The target is a TfoX N-terminal domain-containing protein from Planctomycetaceae.

Target sequence: MPYSQSLAGRTRDLLAGRRDIEEKRMFGGIVFLLNGNMLVGIWKDSIIARLGAEEAEAALQEPDVGPFDITGKPMKNWVLVGPDGVDTDEQLRSWIDRAERFVWTLPAK

Starting nanobody, numbered sequentially rather than by an antibody scheme: QVQLQESGGGLVQAGGSLRLSCAASGSIDSSSTMGWYRQAPGKQREFVAISTASGNSYAGSVKGRFTISRDNAKNTVYLQMNSLEPEDTAVYYCNVWQSRQDYWGQGTQVTVSA

Structure prediction before any mutation:
Amino acid sequence: MPYSQSLAGRTRDLLAGRRDIEEKRMFGGIVFLLNGNMLVGIWKDSIIARLGAEEAEAALQEPDVGPFDITGKPMKNWVLVGPDGVDTDEQLRSWIDRAERFVWTLPAK
Amino acid sequence: QVQLQESGGGLVQAGGSLRLSCAASGSIDSSSTMGWYRQAPGKQREFVAISTASGNSYAGSVKGRFTISRDNAKNTVYLQMNSLEPEDTAVYYCNVWQSRQDYWGQGTQVTVSA
Repeated sequence: MPYSQSLAGRTRDLLAGRRDIEEKRMFGGIVFLLNGNMLVGIWKDSIIARLGAEEAEAALQEPDVGPFDITGKPMKNWVLVGPDGVDTDEQLRSWIDRAERFVWTLPAK
Repeated sequence: QVQLQESGGGLVQAGGSLRLSCAASGSIDSSSTMGWYRQAPGKQREFVAISTASGNSYAGSVKGRFTISRDNAKNTVYLQMNSLEPEDTAVYYCNVWQSRQDYWGQGTQVTVSA
């Protein structure tokens, strides 16, 4: 498996029962969508989180956070958070909430 | 459901320091985002700093000069502002993001004189 099933399961559990959340498999990972907009995903042992440009840039100063650049260039609205940055469910919930704050403002698809 | 009250603003000379406090009433989850935003006259409200369970983040313009801290037992977030510049003059707003809702304080004025 090219992605952590444990991290995916933890993320799924935190989002369980939410009617506005969809789960999709994409290119060796899993992505969760809020009202049709990509929110967070599982990539290898890490979370990708859609924070928007300003908060993504700020988050790069935090430990275990790096750019998400699957195309060879960083995607400005996104960060990659390594396993130590999502060790507890409280940390994982916080990243989901931070992504939700940005994605919640987007038009539903 | 959540009410926020800022304090600690005022007039200070450039190079000086201020500490802002924001007390929240109501139920605040430890996984919520608490933070500070500011608005100078004629400008849009801008991000300053946030404190989360995963860490703290700062706007580039304040990094190294401002420090956010949080006391979950007191439902309070703080902003220590050092090396203040006239460009930091603004109304500073406390914010809580929780349960898909933004809660805002009424703001506290910070004025930095040359």

Every structure and every effect on binding described here is a computed prediction, not a measurement.

## Mutant 1: S31F, Y58W

Binder S31, in CDR1, rests against target R93, while Y58, in CDR2, hydrogen-bonds through the backbone to target Q61. Under these changes, predicted affinity moves upward. F31 spreads across target R93, S94 and D97, plausibly burying more helix surface, and W58 keeps the backbone bond. Both changes enter the running best.

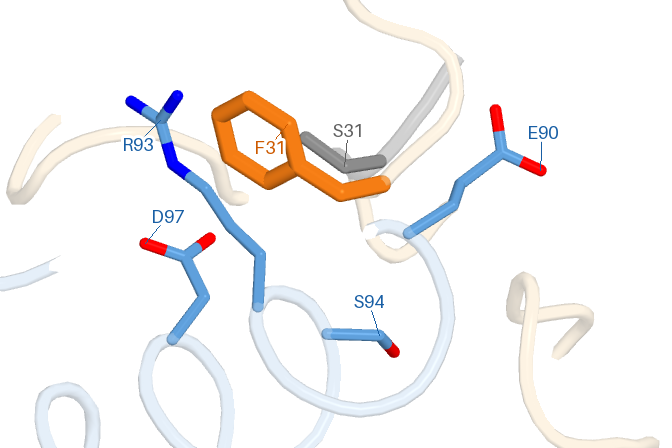
S31F by target E90, R93, S94 and D97, with the old side chain gray, the new orange and the target's residues blue. Here and below, any dashes link polar atoms that lie close in one sampled model; the discussion ignores those that don't recur across predictions.

## Mutant 2: S54H, S99K

Binder S54, in CDR2, touches target W95 and hydrogen-bonds to R98; S99, in CDR3, makes a backbone bond to target D97. The predicted bottom line is far poorer binding. No reliable complex emerges, perhaps because histidine overfills the serine's site.

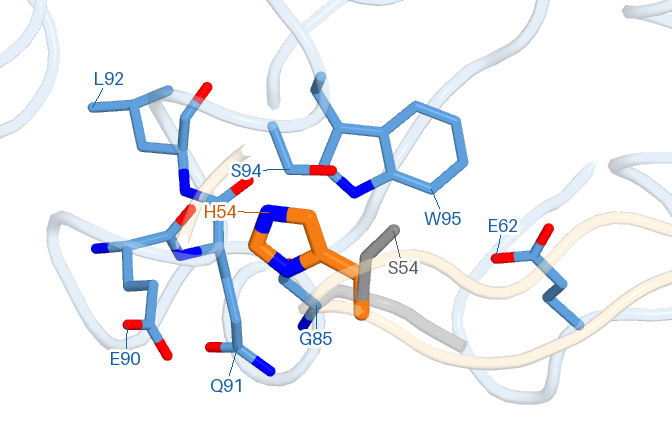
S54H, overlaid on the earlier pose, near target S94 and W95.

## Mutant 3: F31Q, N95D

Binder F31 covers target R93, S94 and D97, and N95, in CDR3, hydrogen-bonds to target R101. Binding is expected to decrease relative to the running best. Q31 bonds to target E90 and D95 forms a salt bridge with R101, but these apparently cannot offset losing the ring's packing and binder W58's backbone bond.

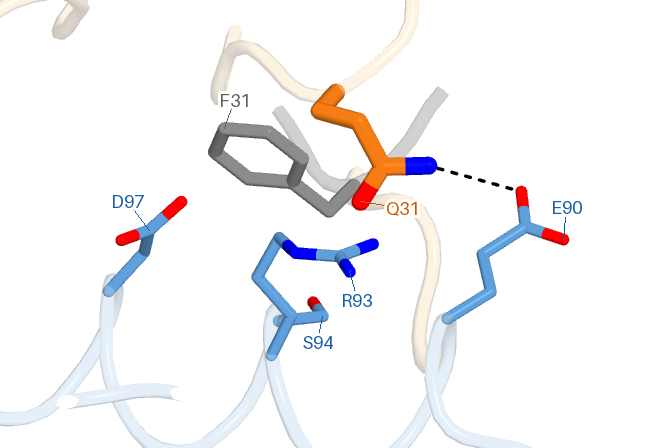
F31Q by target E90, R93, S94 and D97.

## Mutant 4: F31W, N56P

Binder F31 lies along target R93, S94 and D97, while N56, in CDR2, grazes target E62. The modelled variant is seemingly a weaker binder. W31 adds target E90, but binder S54 trades target W95 and R98 for E62. Proline may be reshaping CDR2.

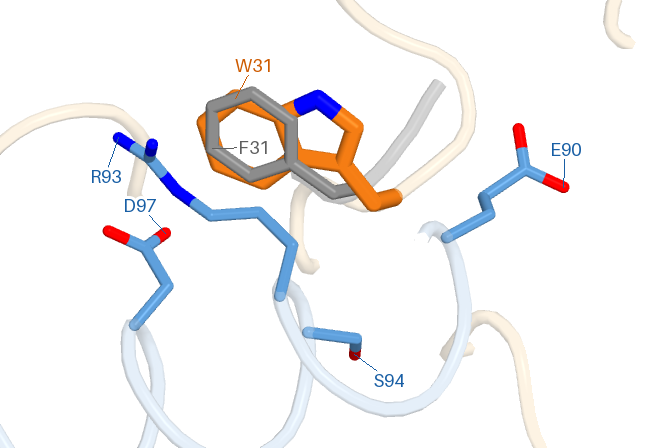
F31W by target E90, R93, S94 and D97.

## Mutant 5: T33V, R100S

Binder T33, in CDR1, brushes target R98 and R101. R100, in CDR3, forms salt bridges with target D20 and E100 and touches W104, close to the like-charged R18. With these changes, predicted affinity falls sharply. The binder has no dependable placement, possibly because serine lacks arginine's reach and charge.

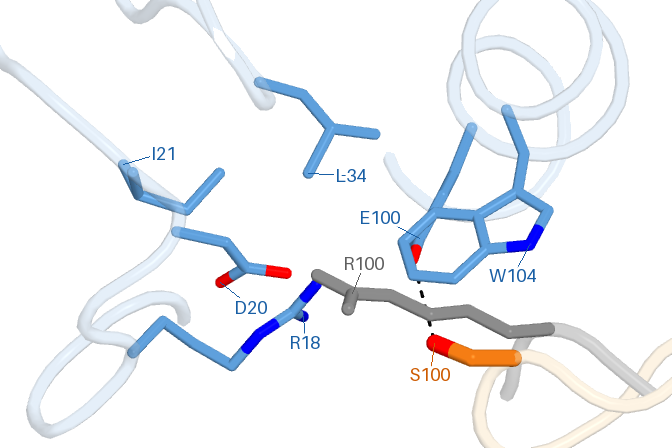
R100S near target R18, D20, E100 and W104.

## Mutant 6: T33Y, I50S

Binder T33 skims target R98 and R101, and I50, in CDR2, skims target E55 and R98. The modelled association seems to deteriorate greatly. Y33 leans on target R101, but S50 makes no lasting contact and binder F31 leaves target D97. Shrinking isoleucine may remove hydrophobic support.

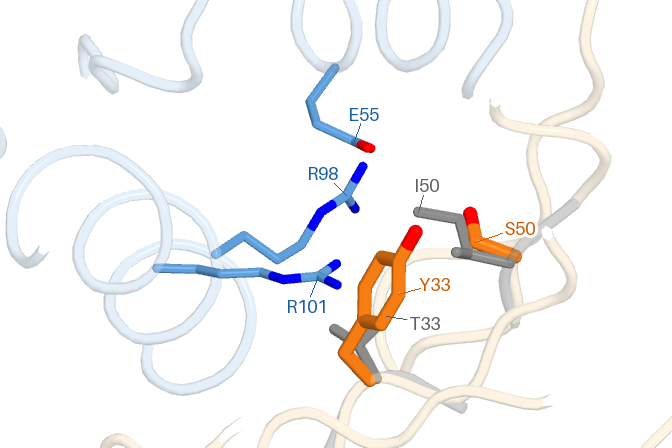
T33Y and I50S by target E55, R98 and R101.

## Mutant 7: T52A, D102L

Binder T52, in CDR2, touches and hydrogen-bonds to target R98; D102, in CDR3, forms a salt bridge with target R101. Under these changes, predicted affinity moves upward. A52 still touches R98, while L102 only grazes R101. Binder T33 settles against R101 and framework F47 gains a backbone bond to target E54, but F31 loses its packing. The contacts do not clearly explain the gain. Both changes join the running best.

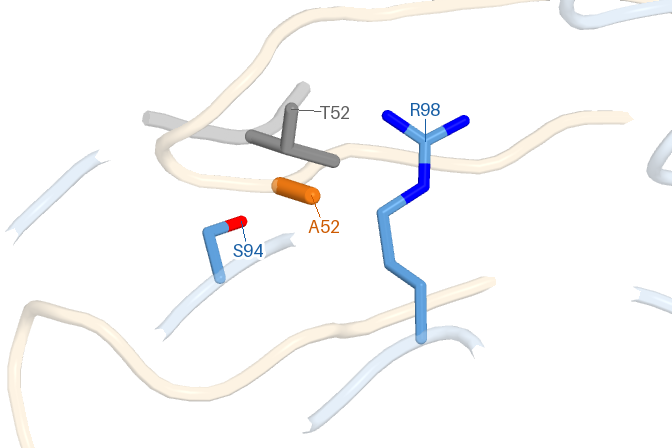
T52A by target S94 and R98.

## Mutant 8: N56H, R100D

Binder N56 brushes target E62, and R100 now lies against target R18 despite their shared charge. The predicted bottom line is much poorer binding. No convincing complex forms; aspartate is short and may be repelled by target D20 and E100.

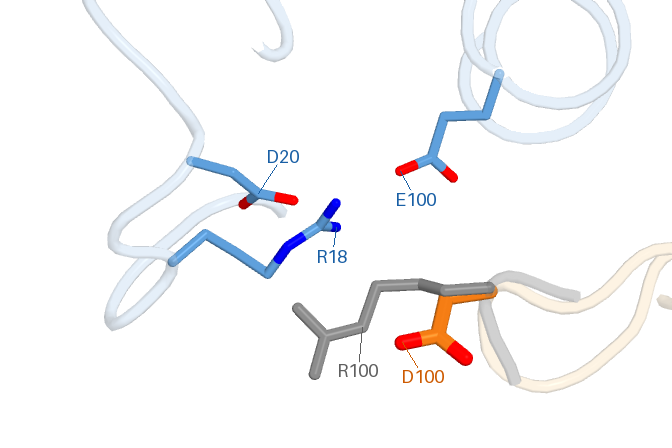
R100D, overlaid on the earlier pose, near target R18, D20 and E100.

## Mutant 9: I50W, S54Y

Binder I50 touches target R101, while S54 hydrogen-bonds to target S94 and R98 and nestles against W95. Binding is expected to drop far below the running best. The placement becomes uncertain, suggesting too little room for one or both rings.

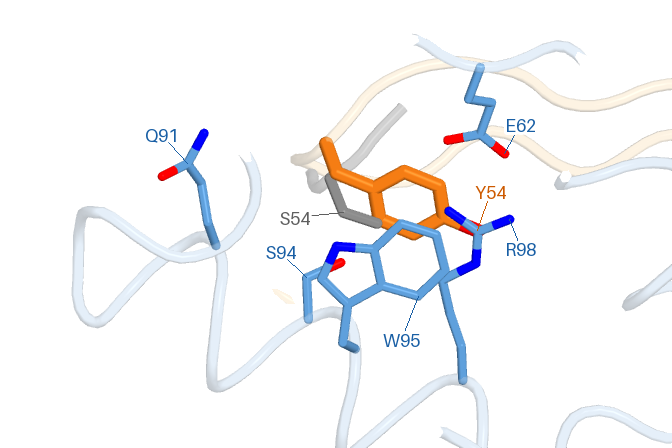
S54Y, overlaid on the earlier pose, near target S94, W95 and R98.

## Mutant 10: I50V, L102V

Binder I50 rests on target R101, which L102 just reaches. The modelled variant is seemingly a far weaker binder. No trustworthy complex appears. Each side chain loses only one carbon, and the contacts do not explain so large an effect.

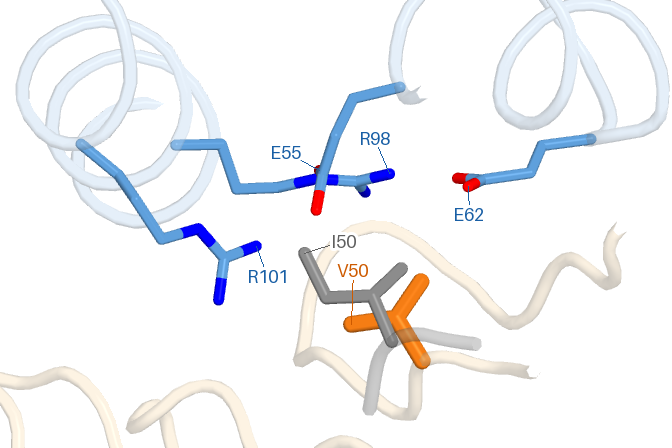
I50V near target E55, R98 and R101.

## Mutant 11: S54R, N95L

Binder S54 sits among target S94, W95 and R98, and binder N95 hydrogen-bonds to target R101. With these changes, predicted affinity falls steeply. The binder finds no settled position. Arginine probably crowds the serine's site, and leucine's side chain cannot hydrogen-bond.

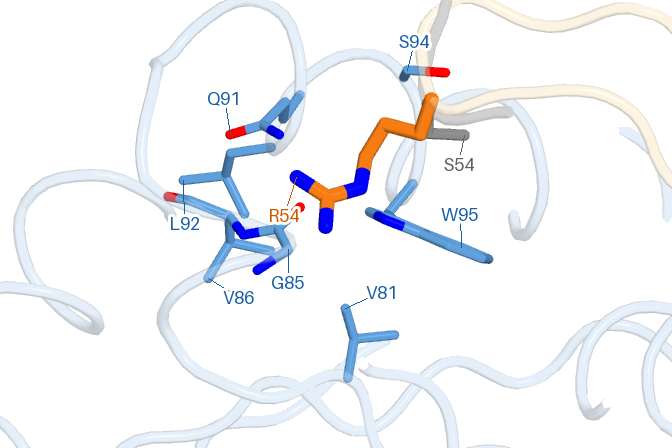
S54R, overlaid on the earlier pose, near target Q91, S94 and W95.

## Mutant 12: A53G, S57G

In CDR2, binder A53 touches target E90 and makes a backbone bond to S94; S57 touches target A58 and E62, hydrogen-bonding to the latter. The modelled association seems to deteriorate. G53 keeps only the backbone bond, and G57 scarcely reaches its neighbours. Glycines remove packing and may loosen the loop.

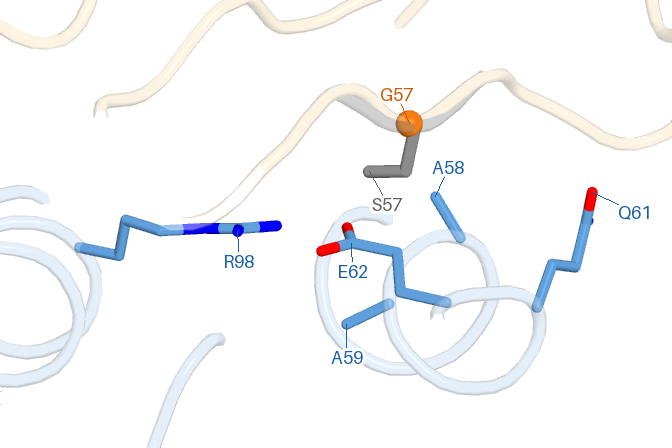
S57G by target A58 and E62.

## Mutant 13: T33L, S57T

Binder T33 contacts target R101, and S57 fits against target A58 and E62. Under these changes, predicted affinity moves sharply downward. No reliable arrangement emerges. Threonine retains a hydroxyl, so its extra methyl, or leucine's bulk, may be the obstacle.

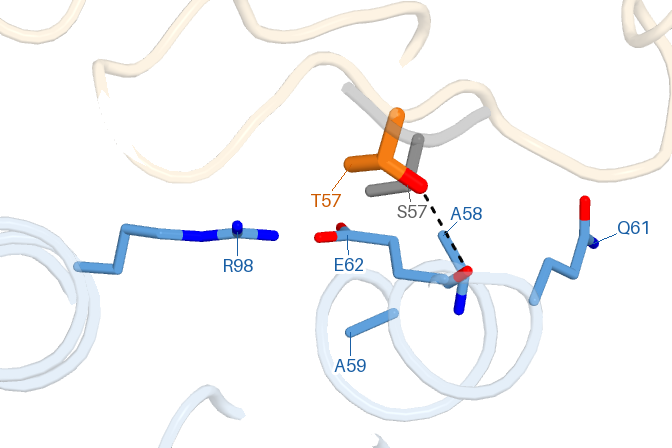
S57T by target A58 and E62.

## Mutant 14: A53Y, N56T

Binder A53 meets target E90 and S94, while N56 skims target E62. The predicted bottom line is improved binding. Y53 lies across target E90, Q91 and S94, and T56 remains peripheral. The ring's wider coverage is the likelier cause, though neither change is tried alone. Both pass into the running best.

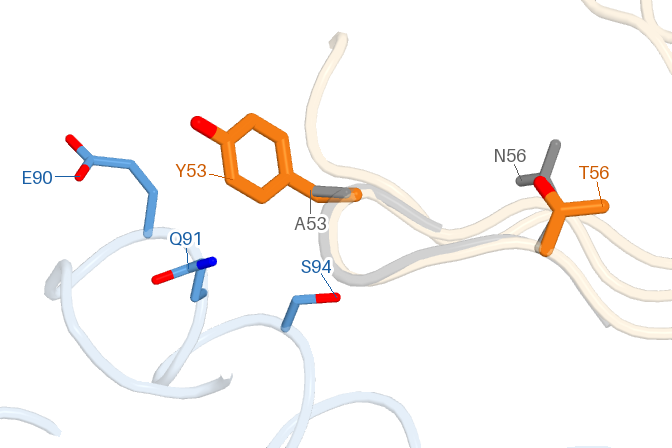
A53Y and N56T, with target E90, Q91 and S94.

## Mutant 15: R100Q, L102Y

Binder R100 lies against target R18, and L102 brushes target R101. Binding is expected to decrease greatly relative to the running best. Q100 bonds to target E100 and touches W104, while Y102 contacts R101 and bonds to its backbone. These contacts do not explain the drop, though losing the positive charge may matter.

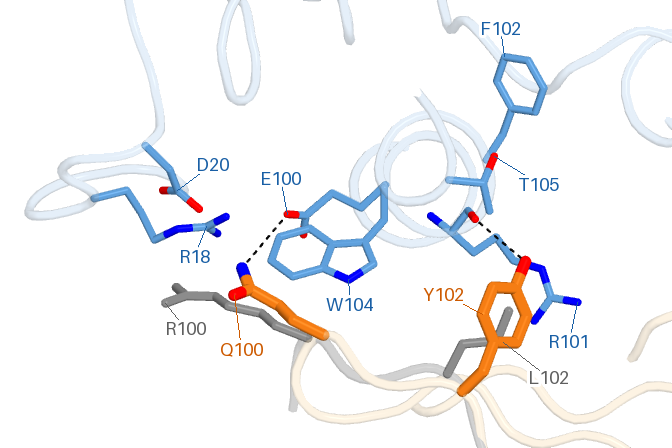
R100Q and L102Y near target R18, E100, R101 and W104.

## Mutant 16: S54V, S57K

Binder S54 hydrogen-bonds to target S94 and R98, and S57 to target E62. The modelled variant is seemingly a much weaker binder. No credible complex forms. Both hydroxyls are gone, and lysine may be too long despite the nearby glutamate's complementary charge.

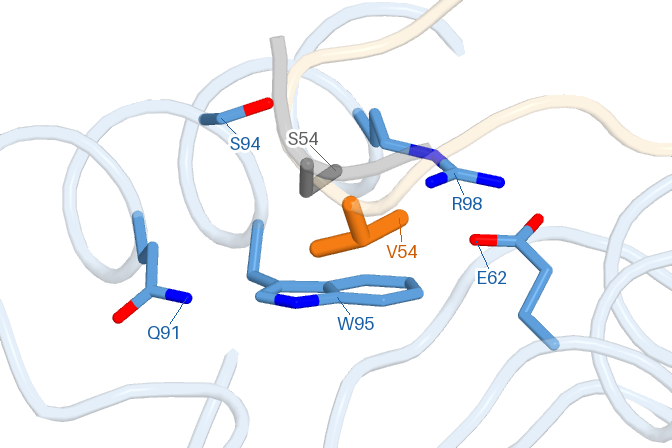
S54V, overlaid on the earlier pose, near target S94, W95 and R98.

## Mutant 17: Y53F, R100I

Binder Y53 covers target E90, Q91 and S94, and R100 adjoins target R18. With these changes, predicted affinity falls heavily. The placement is unresolved. Since every mutant replacing R100 fares badly, that change is more suspect than the missing tyrosine hydroxyl.

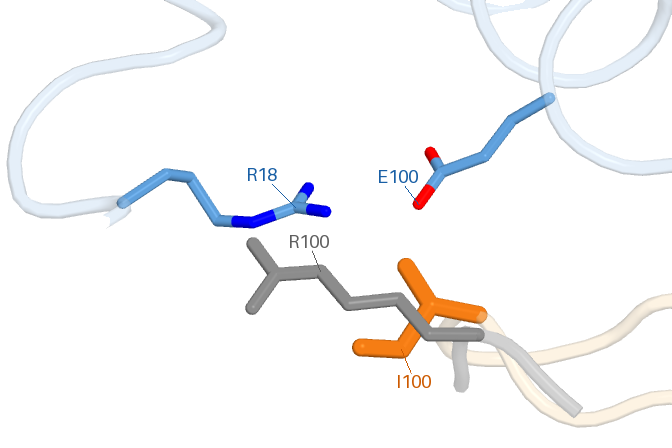
R100I, overlaid on the earlier pose, near target R18 and E100.

## Mutant 18: N95Q, W97L

Binder N95 hydrogen-bonds to target R101, and W97, in CDR3, spans target D97, E100, R101 and W104. The modelled association seems to deteriorate markedly. Q95 keeps the bond, but L97 no longer reaches W104, suggesting that the broad indole ring matters.

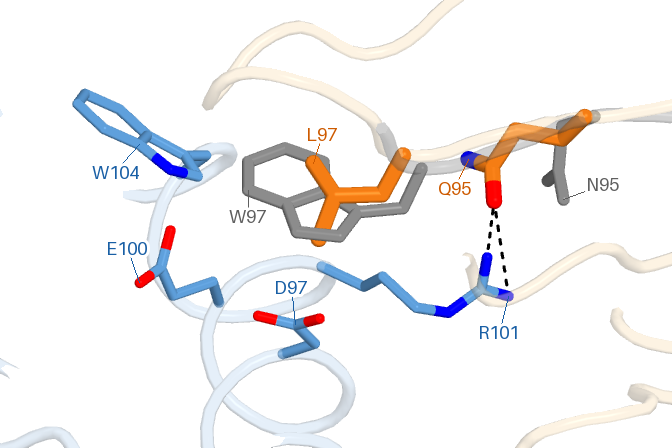
W97L and N95Q by target D97, E100, R101 and W104.

## What this target wants

The best design overall is mutant 14, carrying S31F, T52A, A53Y, N56T, Y58W and D102L. Its interface is confidently modelled, and it is predicted to bind far better than the start.

Final sequence: QVQLQESGGGLVQAGGSLRLSCAASGSIDSFSTMGWYRQAPGKQREFVAISAYSGTSWAGSVKGRFTISRDNAKNTVYLQMNSLEPEDTAVYYCNVWQSRQLYWGQGTQVTVSA

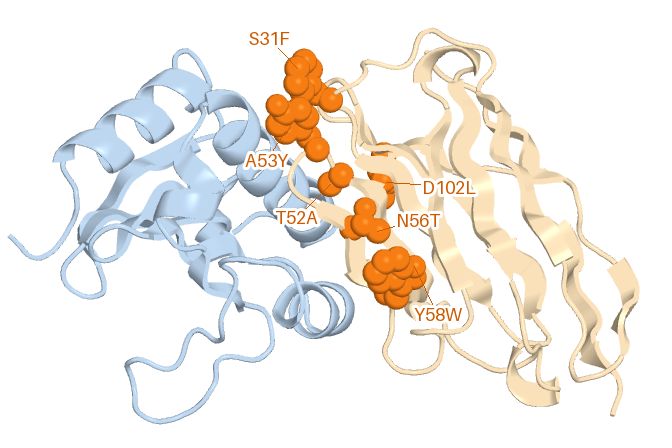
The final complex, target pale blue and binder pale orange, with side chains that differ from the start as orange spheres.

Changes always come in pairs, so preferences at single positions are inferences. The predictions favor aromatic side chains along the target helix from E90 to W104: binder F31 by E90 and R93, Y53 over E90, Q91 and S94, and W97 across D97 to W104. Framework F47 covers target E54, E55 and A58 on another helix.

They also favor small hydrogen-bonding serines at binder 54, facing target S94, W95 and R98, and at 57, facing E62. Around target R98 and R101, they favor binder T33, I50, A52 and N95, with no need for a salt bridge from 102. Arginine remains preferred at binder 100, despite neighbouring target R18.

The predictions argue against enlarging either serine, resizing I50, replacing R100, shrinking W97, or putting glycine or proline at the CDR2 positions tried. Extra polar contacts alone do not ensure better predicted binding.